Design review of a minibinder for a bacterial four helix bundle protein

Target sequence: MKRQSDENNPVLTKSYDFALKIIEVYKILSDNKEYVLSKQVLRSGTSIGANVEEGIGGHTLRDFAAKFSIAYKEARESKYWLRLLRDSNYLKPEIANTRINDCEELIRLIGAILRTTKQKIADEEKKKNTKNTE

Starting binder, 80 residues: MTKEELEELLEELKLKIWFPFLNQMAQEIIEFRKKMKEKGNFDDEKYDEFIDKAIAEFNKQVDEADKELEEFFEKLLEEL

Backbone model:
Amino acid sequence: MKRQSDENNPVLTKSYDFALKIIEVYKILSDNKEYVLSKQVLRSGTSIGANVEEGIGGHTLRDFAAKFSIAYKEARESKYWLRLLRDSNYLKPEIANTRINDCEELIRLIGAILRTTKQKIADEEKKKNTKNTE
Amino acid sequence: MTKEELEELLEELKLKIWFPFLNQMAQEIIEFRKKMKEKGNFDDEKYDEFIDKAIAEFNKQVDEADKELEEFFEKLLEEL
Repeated sequence: MKRQSDENNPVLTKSYDFALKIIEVYKILSDNKEYVLSKQVLRSGTSIGANVEEGIGGHTLRDFAAKFSIAYKEARESKYWLRLLRDSNYLKPEIANTRINDCEELIRLIGAILRTTKQKIADEEKKKNTKNTE
Repeated sequence: MTKEELEELLEELKLKIWFPFLNQMAQEIIEFRKKMKEKGNFDDEKYDEFIDKAIAEFNKQVDEADKELEEFFEKLLEEL
């Protein structure tokens, strides 16, 4: 029985592909002897998928929400580094804007997942309070 | 099996059903963005409006599935 991981986990796929694109950005910057900001964007950009992976592998909904919250923060941080690299002329606008667009997609996808996850956690806490009162 | 064990199983099953609906929602959001970009009419406001609709539809589907599972477990408890 074969699982189709890409179809079953679209955020995992998107975040992994983004990490590969960020590694390409890192290599471009390193070839141009930019060693400080490139490491920052590498860490944050690859951390998005790492936290998504950990969230999916977690045992509780709260663990899932915590890991996706970190992934969300890393996506926003990555967008910031990419904007700096573009506006400082270390990275060509064509490359930077494409990665920023990818980042904006991740921010929205992870954000939507967090909205639904936090609502489910809140709903479960309301059920506990209602059961205890009734 | 105790009543407490059945309740834990019910909540575990609700969570297992929840994730496929979540992945479906994420895929719909991805496809909507892709179609807007292919048509050359990408608009952040329409994108965010679609996301809100997708979340609302997701919540409706989860609520319906949770109710069906709860009804099934109520029948199991009656047989005990």

The binder lays two helices against the bundle. Its first helix covers a largely nonpolar stretch formed by the target's Pro10, Leu61, Phe64, Leu109 and Ile113, while its second runs past the target's Arg108, Arg115 and Thr116. All structures and outcomes here are model predictions, not experimental measurements. Edits are to the binder, and each mutant is built from and compared with the reference, the best design so far.

Lys14→Arg + Ile55→Val is predicted to be harmful. Binder Arg14 gains a salt bridge to target Glu124, and the smaller Val55 still meets the target's Ala112, Arg115 and Thr116. Binder Glu7, however, loses its bridge to target Lys131. These mixed changes do not clearly explain the decline.

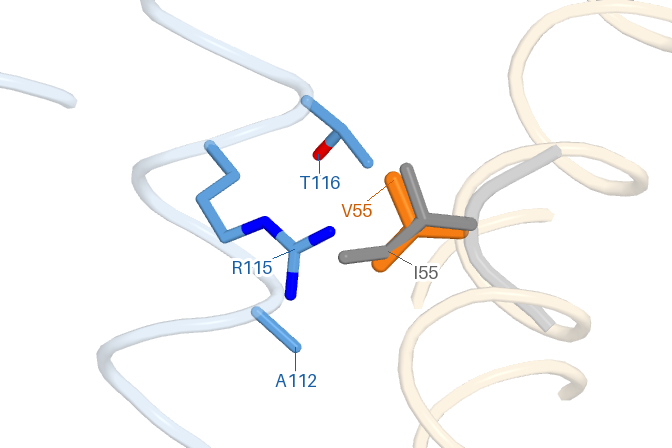
Ile55→Val beside target Ala112, Arg115 and Thr116, with the old side chain gray, the new one orange and the target's residues blue. Dashes in these pictures mark polar contacts in a single prediction; the text goes by what most predictions agree on, which may be fewer bonds.

Glu7→Ala + Phe19→Tyr + Ala26→Ile + Ile30→Gly is far inferior by the score, and the model cannot place it with confidence. Glycine removes a side chain that rested on the target's Pro10, Lys14 and Leu109, and it tends to destabilize helices. That is a plausible cause, but the mutant also gives up the charge that paired with target Lys131, adds a hydroxyl near target Phe64 and adds bulk near target Val11.

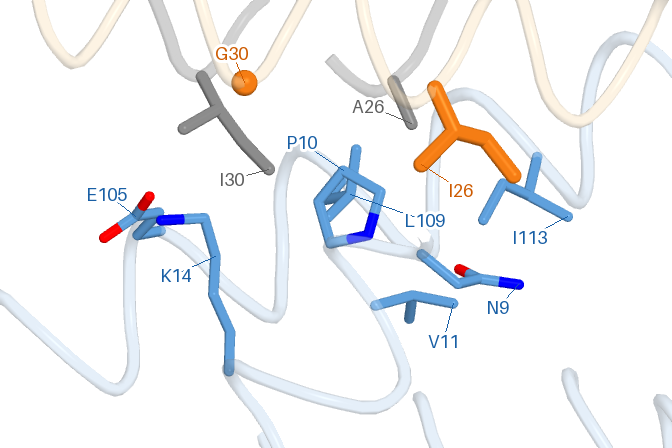
Ala26→Ile and Ile30→Gly near target Pro10, Val11, Lys14 and Leu109.

For Leu15→Gln + Tyr47→Arg, the predicted effect is strongly negative, with no reliable binding mode. In the reference, binder Leu15 lies against target Leu61 and binder Tyr47 against target Arg108. One edit makes a nonpolar contact polar and the other brings a positive charge toward another, so either could be responsible.

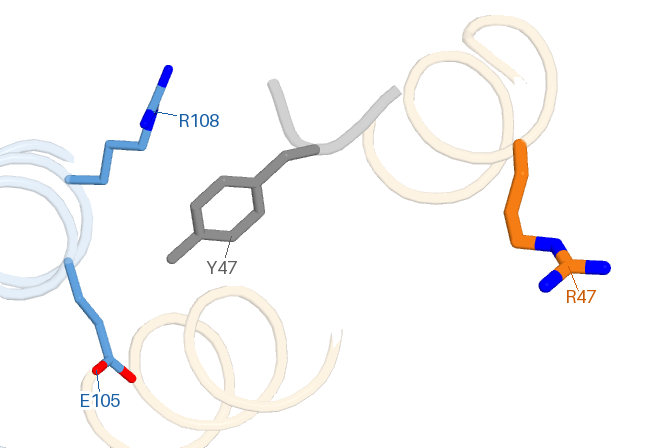
Tyr47→Arg, overlaid on the reference pose, with target Glu105 and Arg108.

Glu7→Asp + Glu11→Asp + Asp44→Ser + Asp48→Leu is predicted to be very harmful. The binder shifts, and its Asp7 no longer holds target Lys131. Both of its salt bridges to target Arg108 disappear, as Ser44 makes no lasting contact and Leu48 offers only packing. Leaving that arginine without an acidic partner is the likeliest cost.

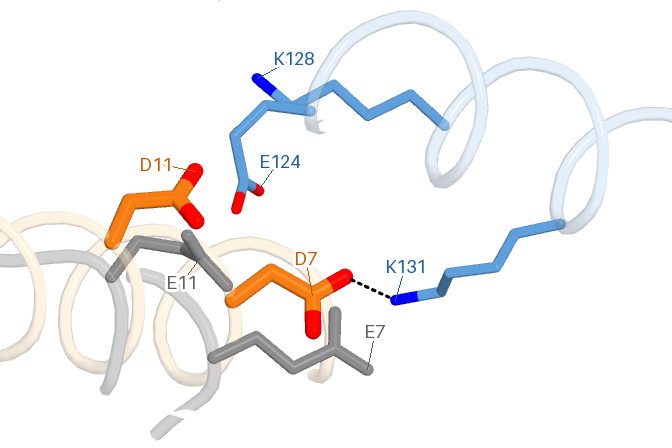
Glu11→Asp and Glu7→Asp with target Glu124, Lys128 and Lys131.

Glu7→Asp + Leu22→Val is level with the reference by the score and is not kept. Here binder Asp7 does bridge to target Lys131, suggesting that this edit alone did not sink the previous mutant. Binder Val22 lets go of target Phe64 but stays on target Ile113, which binder Met25 now also touches, perhaps in compensation.

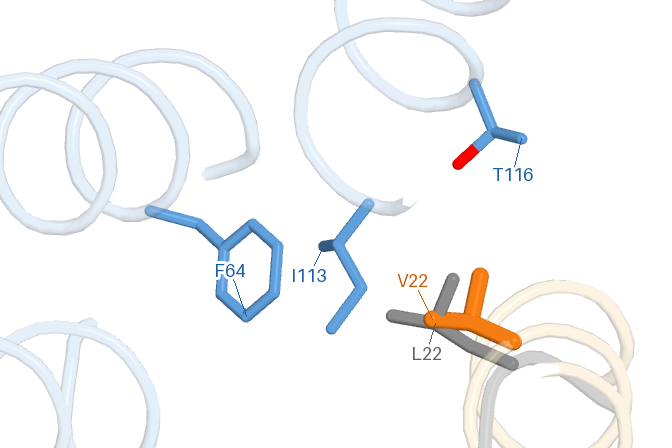
Leu22→Val with target Phe64, Ile113 and Thr116.

Trp18→Tyr + Asp48→Asn is predicted to be harmless but brings no gain, so the reference stands. Binder Tyr18 keeps the tryptophan's contacts with the target's Leu61, Thr117 and Lys120 and adds hydrogen bonding to Thr117, although packing around target Thr116 thins. Binder Asn48 hydrogen-bonds to target Arg108 in place of a salt bridge, which may suffice while binder Asp44 remains.

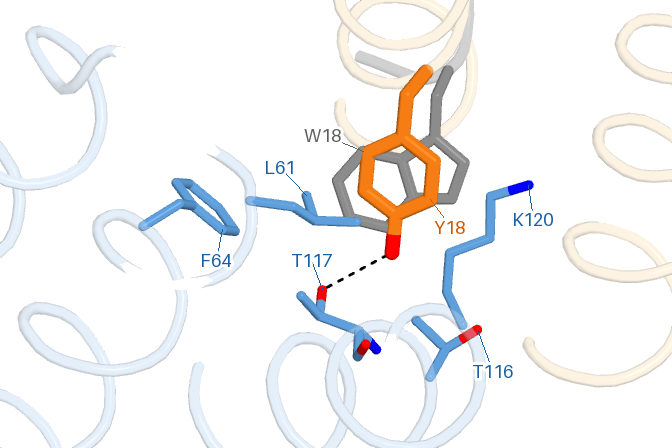
Trp18→Tyr among target Leu61, Phe64, Thr116, Thr117 and Lys120.

Trp18→Tyr + Ala26→Gln + Gln27→His + Ile30→Val is superior by the score and becomes the reference. Binder Tyr18 hydrogen-bonds to the target's Thr116 and Thr117. Where alanine only grazed the surface, binder Gln26 packs against the target's Pro10, Val11, Leu109 and Ile113 and hydrogen-bonds to its Asn9 and Val11 backbone. Binder His27 adds a hydrogen bond to the backbone of target Asn8, while Val30 keeps the target's Pro10 and Lys14 but releases Leu109. Glutamine seems well suited to a hollow with nonpolar walls and a polar rim, though no edit here is tested alone.

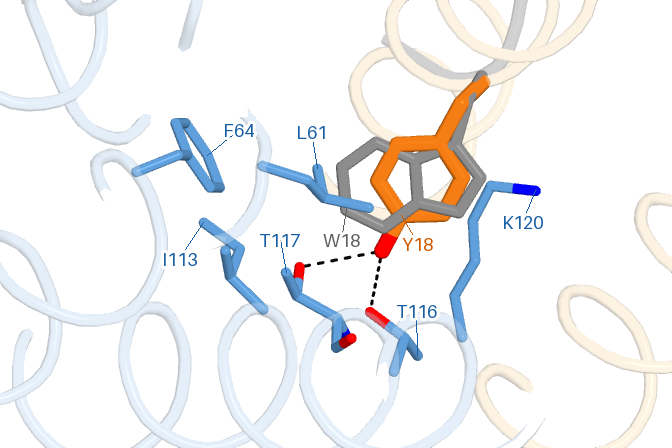
Trp18→Tyr with target Leu61, Phe64, Ile113, Thr116, Thr117 and Lys120.

The predicted effect of Phe58→Gln + Asp63→Arg is positive, and both edits are carried forward. Binder Asp63 sat near the like charge of target Asp123, and arginine turns that repulsion into a salt bridge. Binder Gln58 rests on target Thr116 as phenylalanine did, and neighboring Asn59 now hydrogen-bonds to that threonine, while Tyr18 stops doing so. The charge reversal is the most natural explanation, but its share cannot be separated.

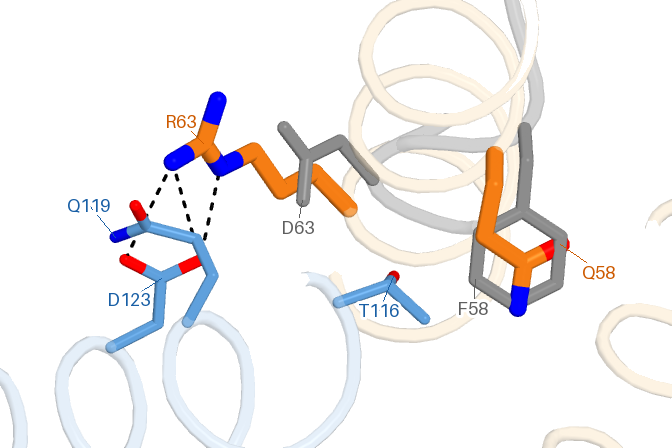
Asp63→Arg and Phe58→Gln with target Thr116, Gln119 and Asp123.

Lys16→Gln + Phe42→Ile + Tyr47→Phe + Gln58→Phe is predicted to be severely harmful, leaving the binder's placement uncertain. Phe58 was compatible with a defined pose earlier, and the binder's Lys16 and Phe42 only touched target Met1 and brushed target Arg108, respectively. Suspicion falls on the lost hydroxyl of binder Tyr47 or on disturbed packing within the binder, but the contacts do not settle it.

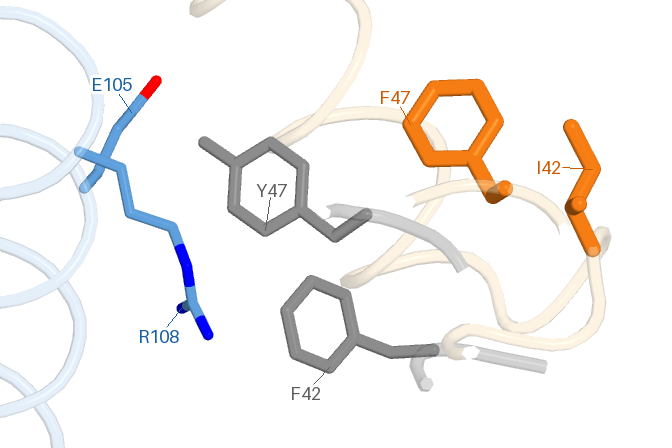
Tyr47→Phe and Phe42→Ile, overlaid on the reference pose, with target Glu105 and Arg108.

By the score, Phe19→Asn + Asn23→His + Asp44→Glu + Asp66→Gly is inferior. Binder Asn19 loses the aromatic contact with target Phe64, and Gly66 loses a salt bridge to target Lys120. Binder His23 trades the backbone of target Asn8 for a hydrogen bond to Asn9. Binder Glu44 still pairs with target Arg108 but comes near the like charge of target Glu104. Several modest losses may be adding up.

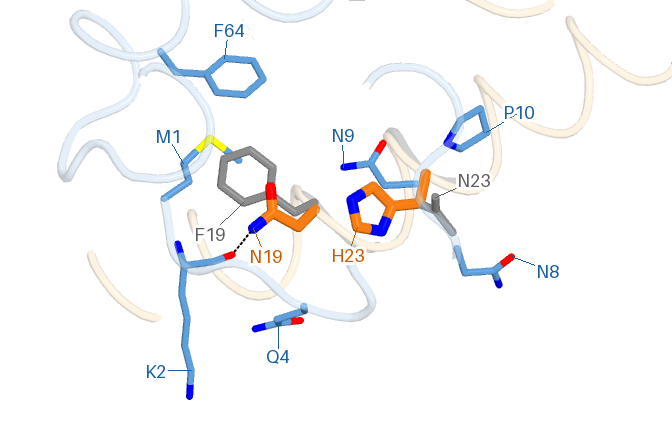
Asn23→His and Phe19→Asn with target residues including Asn8, Asn9, Pro10 and Phe64.

Leu22→Phe + Tyr47→Leu has a strongly negative predicted effect, and no trustworthy pose emerges. A ring may be too large where binder Leu22 fits against the target's Phe64 and Ile113, a spot that tolerated valine. The mutant also takes the tyrosine off target Arg108, so crowding remains a guess.

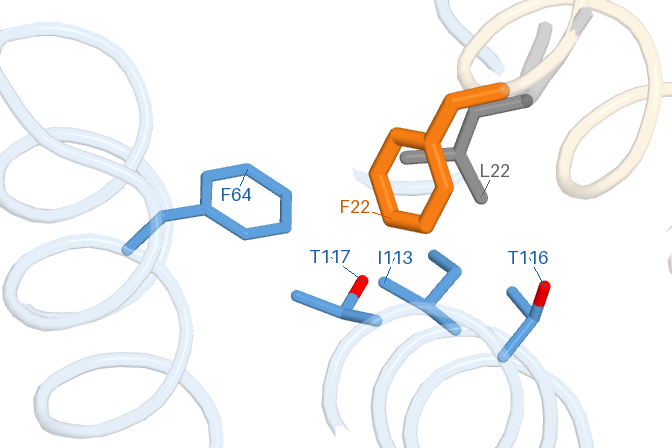
Leu22→Phe, overlaid on the reference pose, with target Phe64, Ile113, Thr116 and Thr117.

Lys16→Arg + Tyr47→Met + Asn59→Ile + Glu78→Ala scores far below the reference, again without a dependable complex. Isoleucine cannot make the side-chain hydrogen bond that binder Asn59 offered target Thr116, and methionine lacks a flat ring to lay against target Arg108. The other edits look milder, since binder Lys16 met only target Met1 and binder Glu78 had no stable partner on the target.

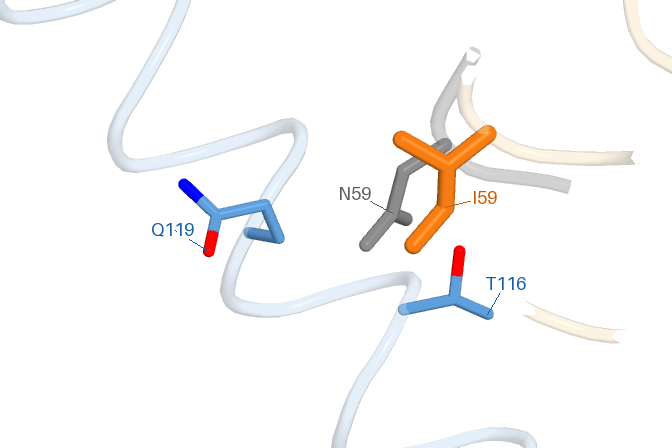
Asn59→Ile, overlaid on the reference pose, with target Thr116 and Gln119.

Glu12→Tyr + Leu15→Val + Asp52→Ala + Arg63→Lys is predicted to be harmless, and the reference is unchanged. Binder Val15 still covers target Leu61, Lys63 preserves the bridge to target Asp123, and Tyr12 finds no regular partner. Binder Ala52 gives up the bridge to target Arg115, which therefore appears dispensable in this setting.

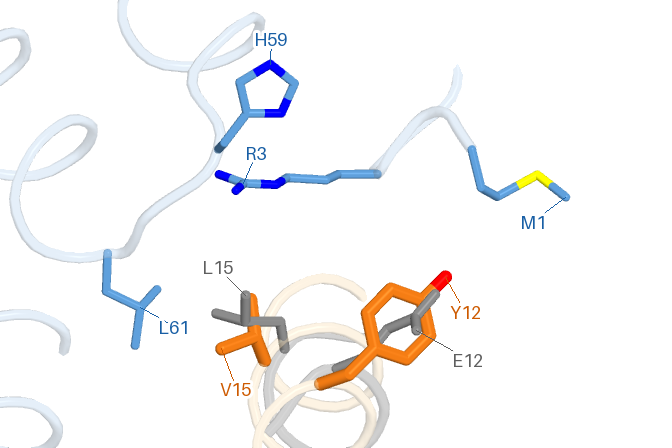
Leu15→Val and Glu12→Tyr with target Met1, Arg3, His59 and Leu61.

Asn23→Asp + Tyr47→Gln is far inferior by the score, with the binding mode unresolved. Aspartate lacks the amide donor that binder Asn23 may use on the backbone of target Asn8, and glutamine removes the ring from target Arg108. Every replacement of binder Tyr47 so far has cost the model its confidence in the pose. That strongly implicates the tyrosine, although other edits always came with it.

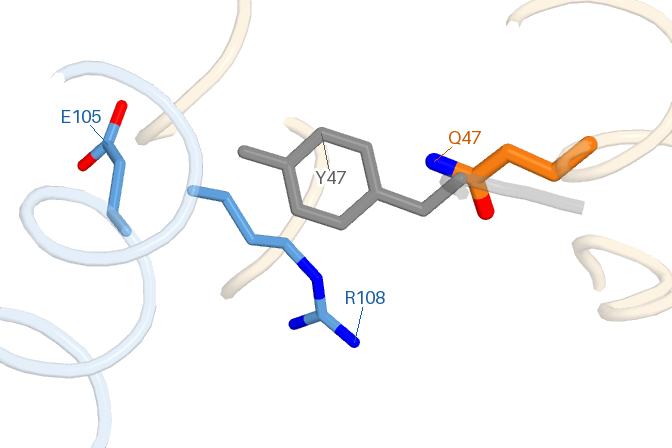
Tyr47→Gln, overlaid on the reference pose, with target Glu105 and Arg108.

The predicted effect of Phe19→Met + Gln58→Asn is neutral, and neither edit is retained. Binder Met19 keeps the contact with target Phe64 that asparagine lost, suggesting that nonpolar bulk matters more there than a ring. Binder Asn58 exchanges packing on target Thr116 for a hydrogen bond to it.

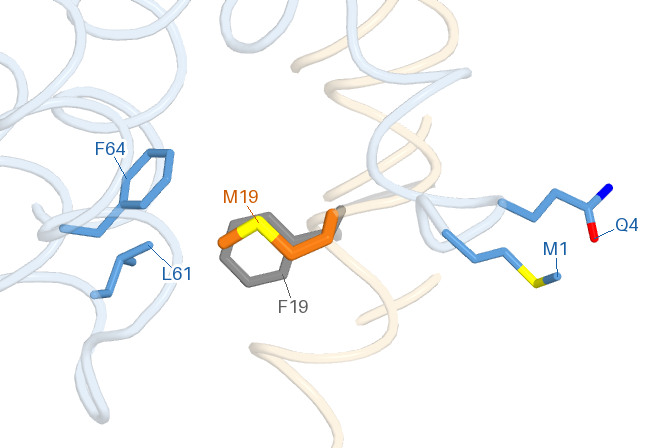
Phe19→Met with target Met1, Gln4, Leu61 and Phe64.

Glu11→Arg + Glu12→Ser makes no real difference to the score and is set aside. Binder Arg11 removes a like-charge approach to target Glu124 but forms no salt bridge, and Ser12 drops a faint contact with target Met1. Both positions seem peripheral.

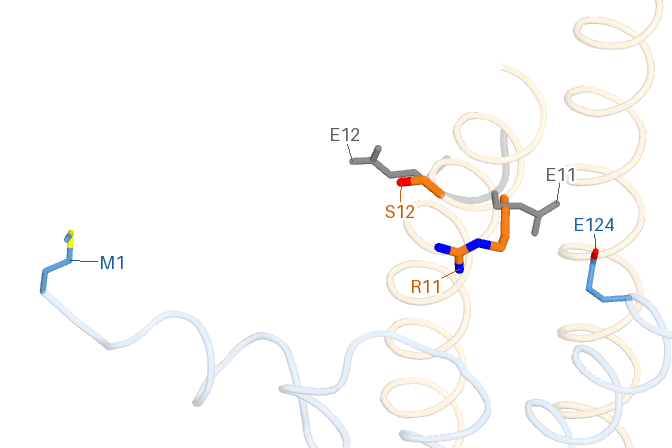
Glu11→Arg and Glu12→Ser with target Met1 and Glu124.

The best design carries Trp18→Tyr + Ala26→Gln + Gln27→His + Ile30→Val + Phe58→Gln + Asp63→Arg. It is superior to the start by the score, and its interface is predicted with confidence.

Final binder: MTKEELEELLEELKLKIYFPFLNQMQHEIVEFRKKMKEKGNFDDEKYDEFIDKAIAEQNKQVREADKELEEFFEKLLEEL

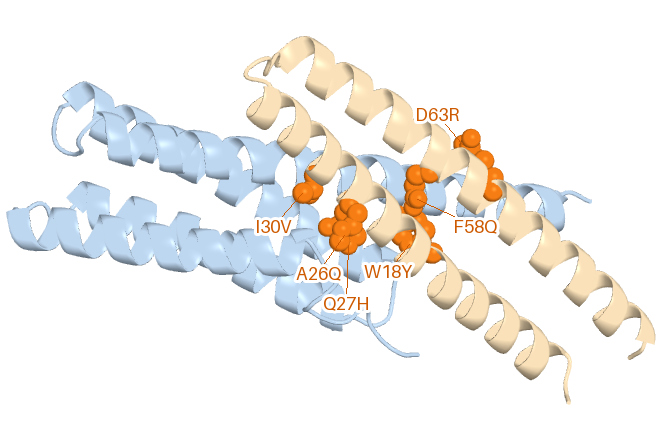
The whole final complex, with the target pale blue, the binder pale orange and the side chains that differ from the start as orange spheres.

On the binder's first helix, the predictions favor nonpolar side chains at 15, 19 and 22 against the target's Leu61, Phe64 and Ile113, with room for valine at 15 and 22 or methionine at 19. They favor Tyr18, Gln26, His27 and Val30 as a group, combining packing with hydrogen bonds to target Thr117 and the region from target Asn8 to Val11.

On the second helix, they favor keeping Tyr47 against target Arg108, flanked by Asp44 and an acid or amide at 48. Polar residues at 58 and 59 suit target Thr116, arginine or lysine at 63 complements target Asp123, and an acid at 66 pairs with target Lys120. Binder positions 11, 12 and 52 look forgiving. The changes to avoid, all inferred from combined edits, are replacing Tyr47, removing both acids around target Arg108, putting glycine at 30 or 66, enlarging 22, and making 15 or 19 polar.